The chemical problem at this site on a bacterial MerR family transcriptional regulator was how to cover a largely helical surface rich in leucine and phenylalanine while satisfying the polar side chains and backbone carbonyls scattered through it. All structures and binding changes described here were computed rather than measured.

Target: MNTPDNQNPDTGMQDPTKPVYPLRVAAELSRTSVYALRQYVDLGLVIPYRTPTNRYLYSQTDVQRILCIRKHLDEFGLNLAGMSTLFAQVPCWLIKPCSEADASQCDAYTSLNKPCWQVTTKGPACQQENCRTCPVYRLPEQCQDLKGLFRTFFPHNQETEP

Starting binder, a 93-residue minibinder: GAEVRRILRDLIKEAVAERIDSIRNGGSDAEADRRIAAIEARIRAKASTKRQARQFVNVVRRFQAFLLYVKNNLSKEDREKYFRFYEEELGIN

Here is the predicted structure of the unmutated complex.
Amino acid sequence: MNTPDNQNPDTGMQDPTKPVYPLRVAAELSRTSVYALRQYVDLGLVIPYRTPTNRYLYSQTDVQRILCIRKHLDEFGLNLAGMSTLFAQVPCWLIKPCSEADASQCDAYTSLNKPCWQVTTKGPACQQENCRTCPVYRLPEQCQDLKGLFRTFFPHNQETEP
Amino acid sequence: GAEVRRILRDLIKEAVAERIDSIRNGGSDAEADRRIAAIEARIRAKASTKRQARQFVNVVRRFQAFLLYVKNNLSKEDREKYFRFYEEELGIN
């Protein structure tokens, strides 16, 4: 029964979306201070997984998102408000369409400097949404910063929108 | 459908180019705003539905918000990194 030295490679470390890292580990892996990472969470730039005991865990994809944020802050001169404004360029309706009635009740359609997952009043379709797993929130994880965003708006062959 | 969306995407590109040119040349934001409003009116005229028009105008305005943030908060050198990125990805000359 005892194989204590056997490190099972399938303990969840192969799924980059599985939330496994506590705050201090995520901060270390992303070369970010614990204080700064807390600010990113407080501002909604990063949405960690919340355990039933109200603790935060981060996945490898969360670490990549934090590294992306760091690049814009350190190399391209944005501040945290600038990151929100950059993320606000993601038009949720292109990725996750909703009804006119939902849109008319949603601050995401009038807020130009906050992405939809940061707005105060969401339309009914998104009030119960888990934004952490929503394709709108996750879009920046698949890009080298701005390129993924623009490919959503301006596909290479000008195909019809999804 | 696809032809209209292509035209509307080209109008978005014009609005981006207009703002970038204004910032580079020290032009007034009010003048650029008026030229961009004219582009938004052209989007409304070309769109197949009112909803499509609102969606594409919303994209224009989101891009304008970020470009104005860049103007107001970044150094000239850092602004140019974002302007060149937009021009390369959108095919603006």

The starting binder, which was the first lead, met the target mainly through helices 3 and 4 and the loop between them. Every mutation below was in the binder.

## Variant 1: Arg61Glu and Leu74Val

Arg61 in helix 3 rested against target Leu112, and loop residue Leu74 against target Gly77 and Leu78. When Arg61Glu and Leu74Val were introduced, predicted binding was essentially unchanged, and neither was kept. Glu61 still reached Leu112, suggesting that charge mattered little there, while the shorter Val74 only grazed the target.

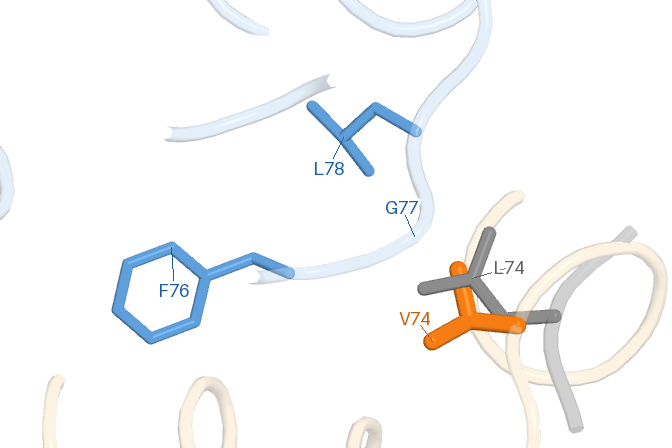
Leu74Val beside target Phe76, Gly77 and Leu78, with the old side chain gray, the new one orange and target residues blue. In every panel, a dashed line is a polar contact in that particular model; only those that persist from model to model count as bonds in the text.

## Variant 2: Phe66Trp and Leu74Ala

Phe66 in helix 3 sat among target Leu78, Thr85, Leu86 and Gln89, and Leu74 shared Leu78 with it. Compared with the current lead, the binder carrying Phe66Trp and Leu74Ala showed a large loss of predicted affinity. Trp66 kept the same neighbors, but Ala74 lost contact and binder Tyr69 came off Leu78. A bulky indole, a stripped loop or both may have spoiled the fit around that leucine.

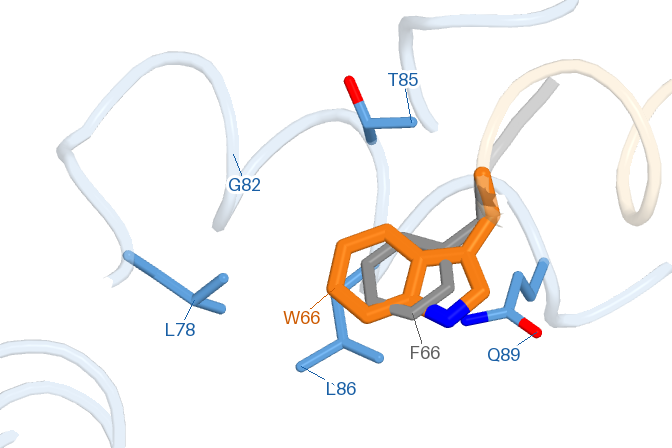
Phe66Trp among target Leu78, Thr85, Leu86 and Gln89.

## Variant 3: Phe56Arg and Tyr86Ala

Phe56 in helix 3 had no regular partner, whereas Tyr86 in helix 4 hydrogen-bonded to target Gln89 and lay against Phe150. With Phe56Arg and Tyr86Ala, affinity was expected to fall. Neither new residue engaged the target, and binder Leu90 lost target Phe154. Removing the tyrosine ring seemed the likelier cause.

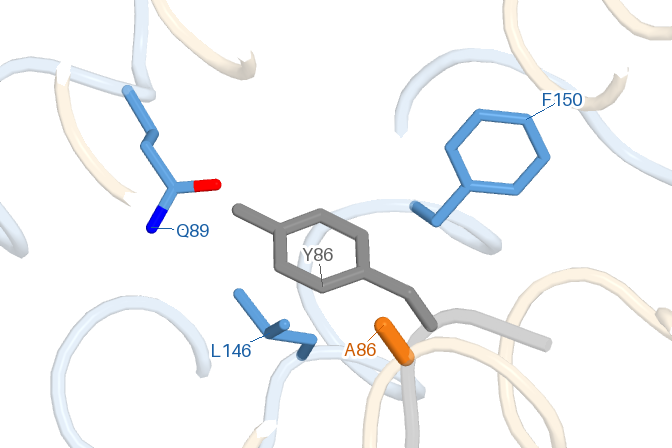
Tyr86Ala near target Gln89, Leu146 and Phe150.

## Variant 4: Arg61Leu and Tyr69His

Arg61 touched target Leu112, while Tyr69 in helix 3 covered target Leu78 and Gly82 and hydrogen-bonded to Asn79. When Arg61Leu and Tyr69His went in, modelled binding improved, and this became the current lead. Leu61 kept Leu112, and His69 kept a hydrogen bond to Asn79 while settling against Ala81 and Gly82. A compact polar ring may have suited those small residues, and leucine its nonpolar partner, but the effects were not separated.

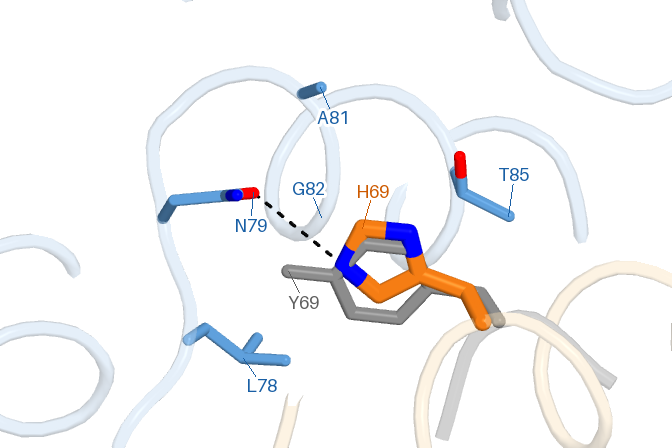
Tyr69His beside target Asn79, Ala81 and Gly82.

## Variant 5: Arg54Glu and Phe66Ala

Arg54 in helix 3 formed a salt bridge with target Glu100, and Phe66 filled the patch around target Leu78 and Leu86. Against the current lead, Arg54Glu with Phe66Ala showed a steep drop in predicted affinity. The bridge disappeared, and Ala66 retained only target Gln89. Lost hydrophobic burial and the charge reversal could both have contributed.

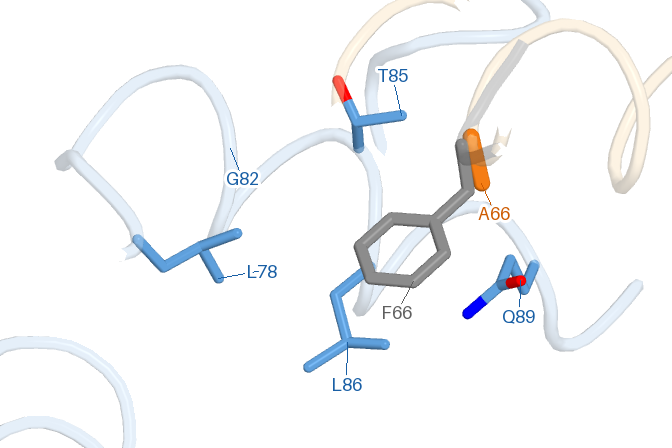
Phe66Ala among target Leu78, Thr85, Leu86 and Gln89.

## Variant 6: His69Asp and Leu90Val

His69 hydrogen-bonded to target Asn79, and Leu90 in helix 4 touched target Phe150 and Phe154. With His69Asp and Leu90Val, affinity was expected to decline. Val90 kept both phenylalanines, but Asp69 lost the hydrogen bond and only brushed Gly82, which pointed to position 69 as the likelier cause.

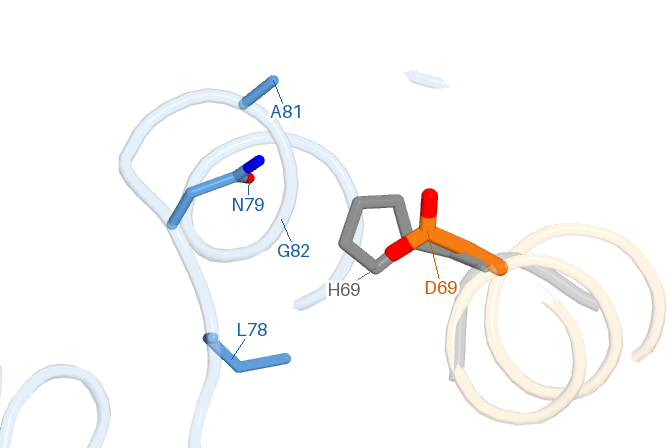
His69Asp near target Asn79, Ala81 and Gly82.

## Variant 7: Lys13Ile and Tyr86Ile

Lys13 in helix 1 leaned on target Phe154, and Tyr86 linked target Gln89 and Phe150. When Lys13Ile and Tyr86Ile were introduced, predicted binding weakened. Ile13 lost contact, Ile86 only skimmed target Leu146, and binder Arg62, Phe63 and Phe66 stopped packing against Gln89. As with alanine, a ring at 86 was apparently missed.

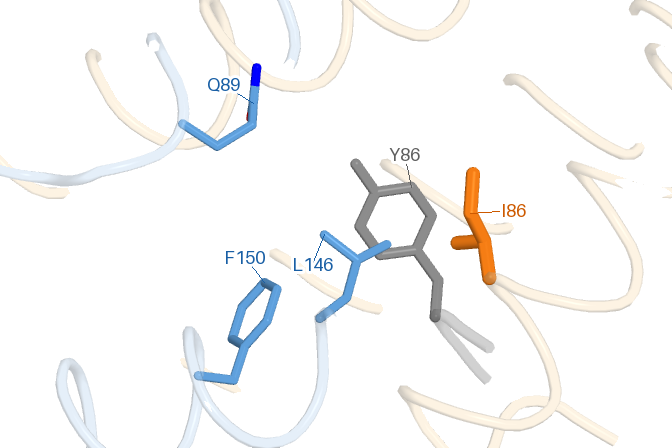
Tyr86Ile near target Gln89, Leu146 and Phe150.

## Variant 8: Arg51Asn and Leu61Asp

Arg51 in helix 3 bound the backbone of target Cys98 and Ser99 and paired with Glu100, while Leu61 met target Leu112. Relative to the current lead, Arg51Asn with Leu61Asp showed no real change in computed affinity, and was not kept. Asn51 still touched Glu100 but lost the polar bonds, and Asp61 still met Leu112. Those bonds may have been worth little in competition with water.

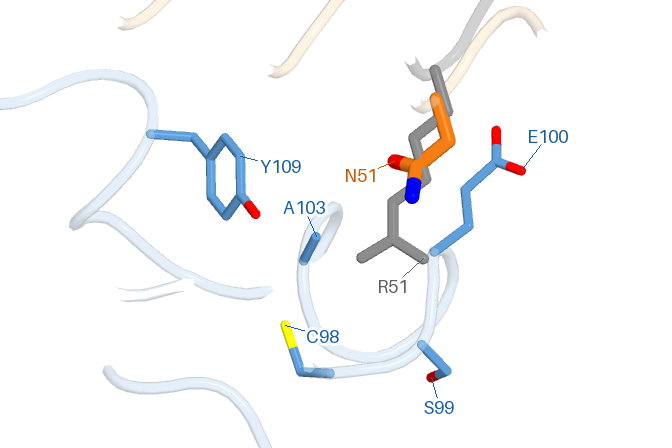
Arg51Asn near target Cys98, Ser99 and Glu100.

## Variant 9: Phe85Arg and Leu90Tyr

Phe85 in helix 4 contacted target Leu146, Lys147 and Phe150, and Leu90 met Phe150 and Phe154. With Phe85Arg and Leu90Tyr, affinity was predicted to hold steady, so the current lead stayed. Tyr90 kept both partners, while Arg85 moved toward target Phe76 and Asp145 and retained Leu146, despite a like charge at target Lys71. Position 85 evidently did not need a ring.

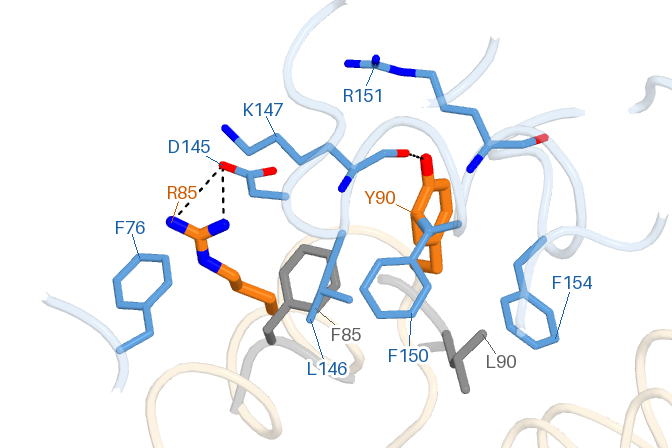
Phe85Arg and Leu90Tyr with target Phe76, Asp145, Leu146, Phe150 and Phe154.

## Variant 10: Phe66Tyr and Leu90Ala

Phe66 reached target Leu78 among its neighbors, and Leu90 spanned target Phe150 and Phe154. When Phe66Tyr and Leu90Ala were introduced, modelled binding weakened. Tyr66 lost Leu78, and Ala90 kept only a glancing contact with Phe150. The added hydroxyl may have fitted poorly, and alanine was probably too short.

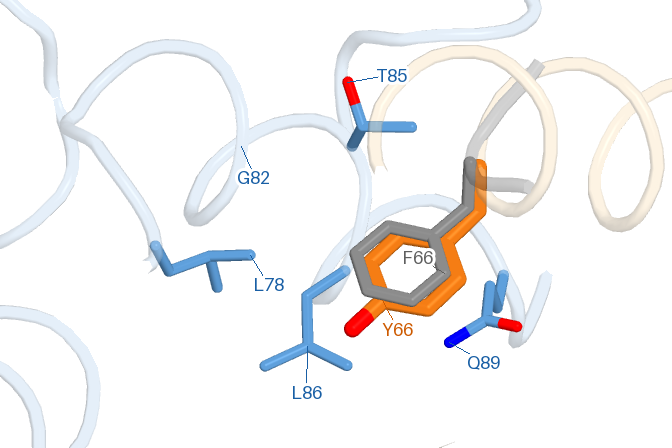
Phe66Tyr among target Leu78, Thr85, Leu86 and Gln89.

## Variant 11: Tyr82Phe and Phe85Tyr

Tyr82 in helix 4 hydrogen-bonded to target His72 and touched Phe76 and Leu78, while Phe85 lay along target Leu146, Lys147 and Phe150. Compared with the current lead, Tyr82Phe with Phe85Tyr showed similar predicted affinity, and was set aside. Phe82 lost His72 but kept its nonpolar partners, and Tyr85 gained a hydrogen bond to the Lys147 backbone. The changes may have cancelled, or neither hydroxyl mattered much.

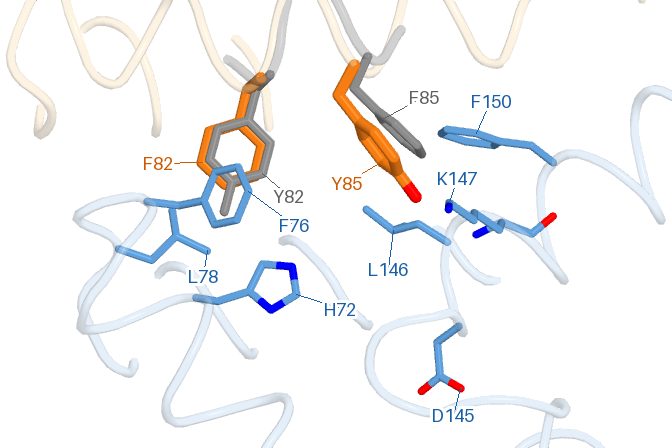
Tyr82Phe and Phe85Tyr with target His72, Phe76, Leu78, Lys147 and Phe150.

## Variant 12: Ala2Leu and Arg62Asn

Ala2 in helix 1 lay outside the interface, while Arg62 in helix 3 hydrogen-bonded to the backbone of target Ala88, Ala108 and Ser111. With Ala2Leu and Arg62Asn, affinity was expected to stay level, and neither was retained. Leu2 only brushed target Glu159, and Asn62 preserved the bond to Ala88. A smaller donor apparently sufficed.

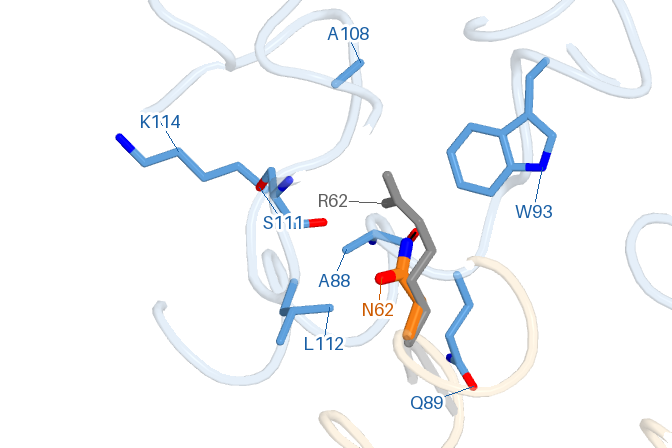
Arg62Asn near target Ala88, Ala108, Ser111 and Leu112.

## Variant 13: Val59Tyr and Phe63Met

In helix 3, Val59 touched target Trp93 and Phe153, and Phe63 touched target Gln89, Phe150 and Phe154. When Val59Tyr and Phe63Met went in, predicted binding hardly moved, leaving the current lead in place. Met63 kept the phenylalanines, and Tyr59 spread across Gln89, Pro91, Trp93 and Phe154. This patch seemed to accept different arrangements of nonpolar bulk.

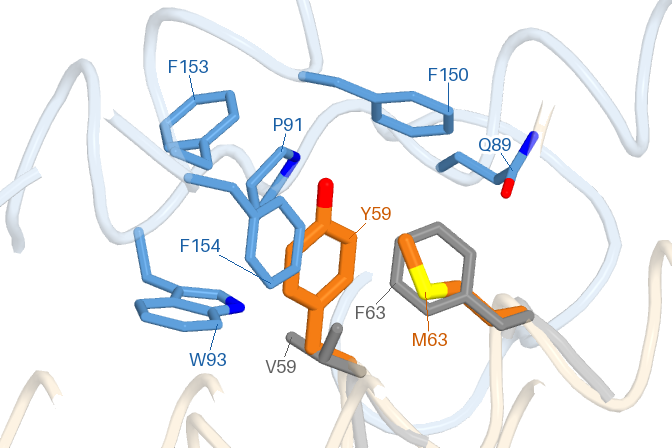
Val59Tyr and Phe63Met with target Gln89, Pro91, Trp93, Phe150 and Phe154.

## Variant 14: Leu61Met and Glu89Leu

Leu61 met target Leu112, and Glu89 in helix 4 lay against target Lys147 and Phe150. Against the current lead, Leu61Met with Glu89Leu showed no appreciable change in computed affinity, and was not adopted. Both residues kept the same partners, suggesting that the glutamate had supplied surface more than charge.

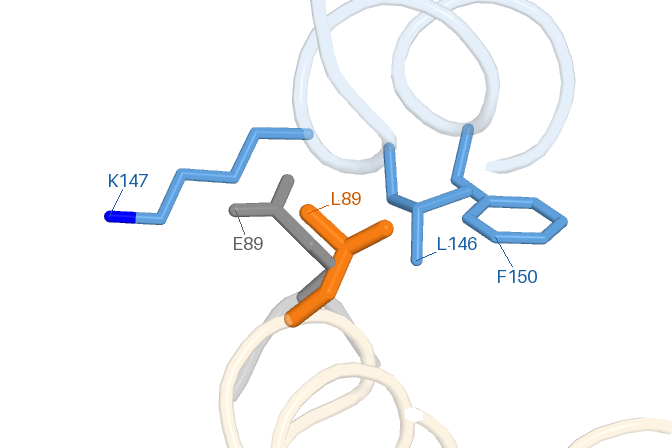
Glu89Leu beside target Leu146, Lys147 and Phe150.

## Variant 15: His69Arg and Leu74Gly

His69 hydrogen-bonded to target Asn79, and Leu74 covered target Gly77 and Leu78. With His69Arg and Leu74Gly, affinity was predicted to fall. Arg69 still touched Ala81 and Gly82 but, like aspartate, missed the Asn79 bond. Gly74 gave up Leu78 and may also have loosened the loop.

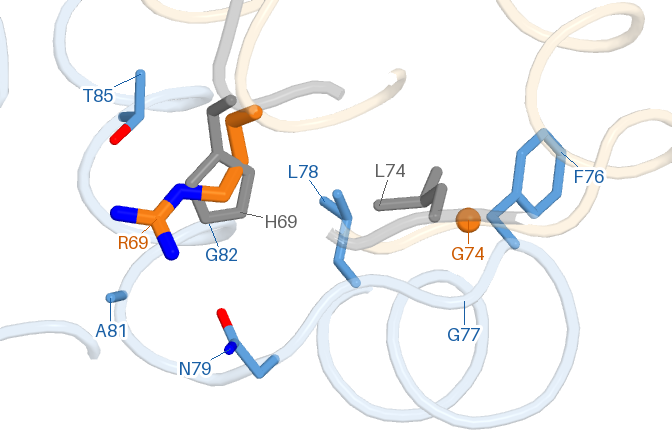
His69Arg and Leu74Gly with target Gly77, Leu78, Asn79, Ala81 and Gly82.

## Variant 16: Arg62Lys and Phe85Ile

Arg62 bound the backbone of target Ala88, Ala108 and Ser111, and Phe85 contacted target Leu146, Lys147 and Phe150. When Arg62Lys and Phe85Ile were introduced, predicted binding improved, making this the current lead. Lys62 kept the bonds to Ala88 and Ala108, Ile85 sat between target Phe76 and Leu146, and binder Phe56 picked up target Trp93. Isoleucine may have fitted that nonpolar spot more snugly, but the contacts did not show which mutation brought the gain.

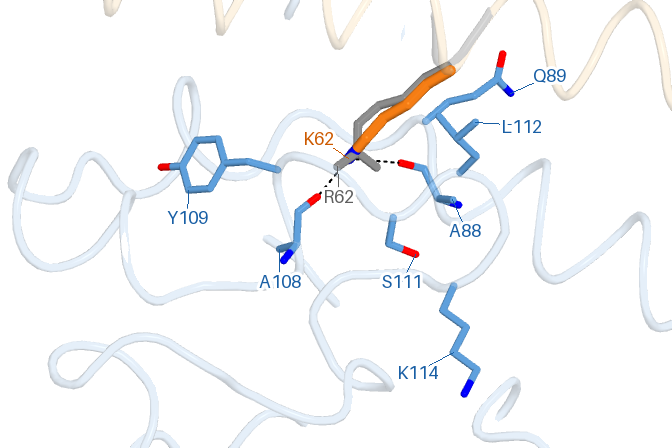
Arg62Lys near target Ala88, Gln89 and Ala108.

## Variant 17: Phe56Ile and Leu74Asn

Phe56 now touched target Trp93, and Leu74 still covered target Gly77 and Leu78. Compared with the current lead, Phe56Ile with Leu74Asn showed about the same modelled affinity, and was not kept. Ile56 lost contact, while Asn74 hydrogen-bonded to the backbone of target Phe76 and Gly77. Those bonds plausibly made up for the lost packing.

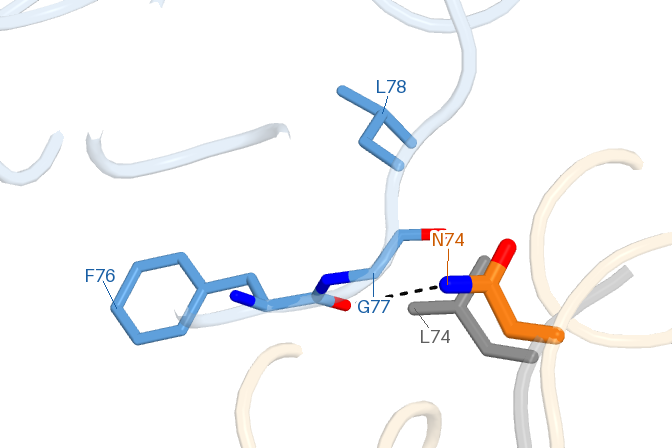
Leu74Asn beside target Phe76, Gly77 and Leu78.

## Variant 18: Ala65Glu and Tyr86Trp

Ala65 in helix 3 touched target Leu112, while Tyr86 hydrogen-bonded to target Gln89 and met Leu146 and Phe150. With Ala65Glu and Tyr86Trp, affinity was expected to hold steady, and the current lead remained. Glu65 added target Thr85, and Trp86 lost the hydrogen bond but kept both nonpolar partners. Given the alanine and isoleucine results, aromatic bulk seemed more important than the hydroxyl.

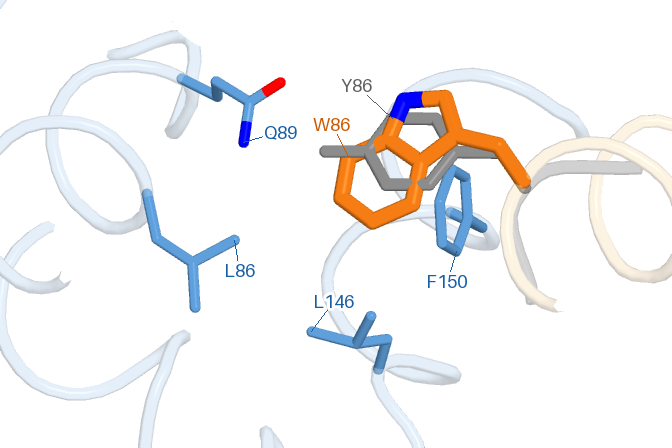
Tyr86Trp near target Gln89, Leu146 and Phe150.

## What the predictions favored

The best design was variant 16, carrying Arg61Leu, Arg62Lys, Tyr69His and Phe85Ile. It was predicted to bind far better than the start, with a confidently modelled interface.

Final binder: GAEVRRILRDLIKEAVAERIDSIRNGGSDAEADRRIAAIEARIRAKASTKRQARQFVNVVLKFQAFLLHVKNNLSKEDREKYFRIYEEELGIN

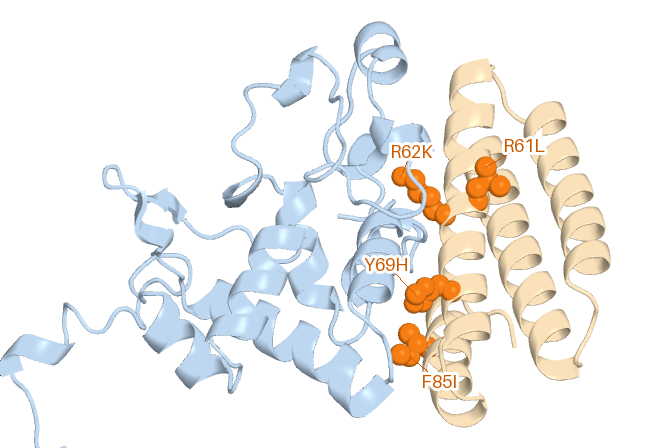
The final complex, with the target pale blue, the binder pale orange and the mutated side chains as orange spheres.

Because mutations came in pairs, preferences at single positions remained inferences. The predictions favored phenylalanine at binder position 66 against target Leu78 and Leu86, an aromatic ring at 86 against target Phe150, and histidine at 69 bonding to target Asn79. They also favored a hydrogen-bond donor at 62 facing the target backbone, with lysine and Ile85 the best combination tried, and enough nonpolar bulk at 90 to span target Phe150 and Phe154. Binder positions 51, 59, 61, 63 and 89 appeared more forgiving.

The changes to avoid, on these predictions, were alanine, tyrosine or tryptophan at 66, alanine or isoleucine at 86, and aspartate or arginine at 69. Alanine or glycine at 74, alanine at 90 and charge reversal at 54 also appeared only in variants with weaker predicted binding, though each accompanied another suspect mutation.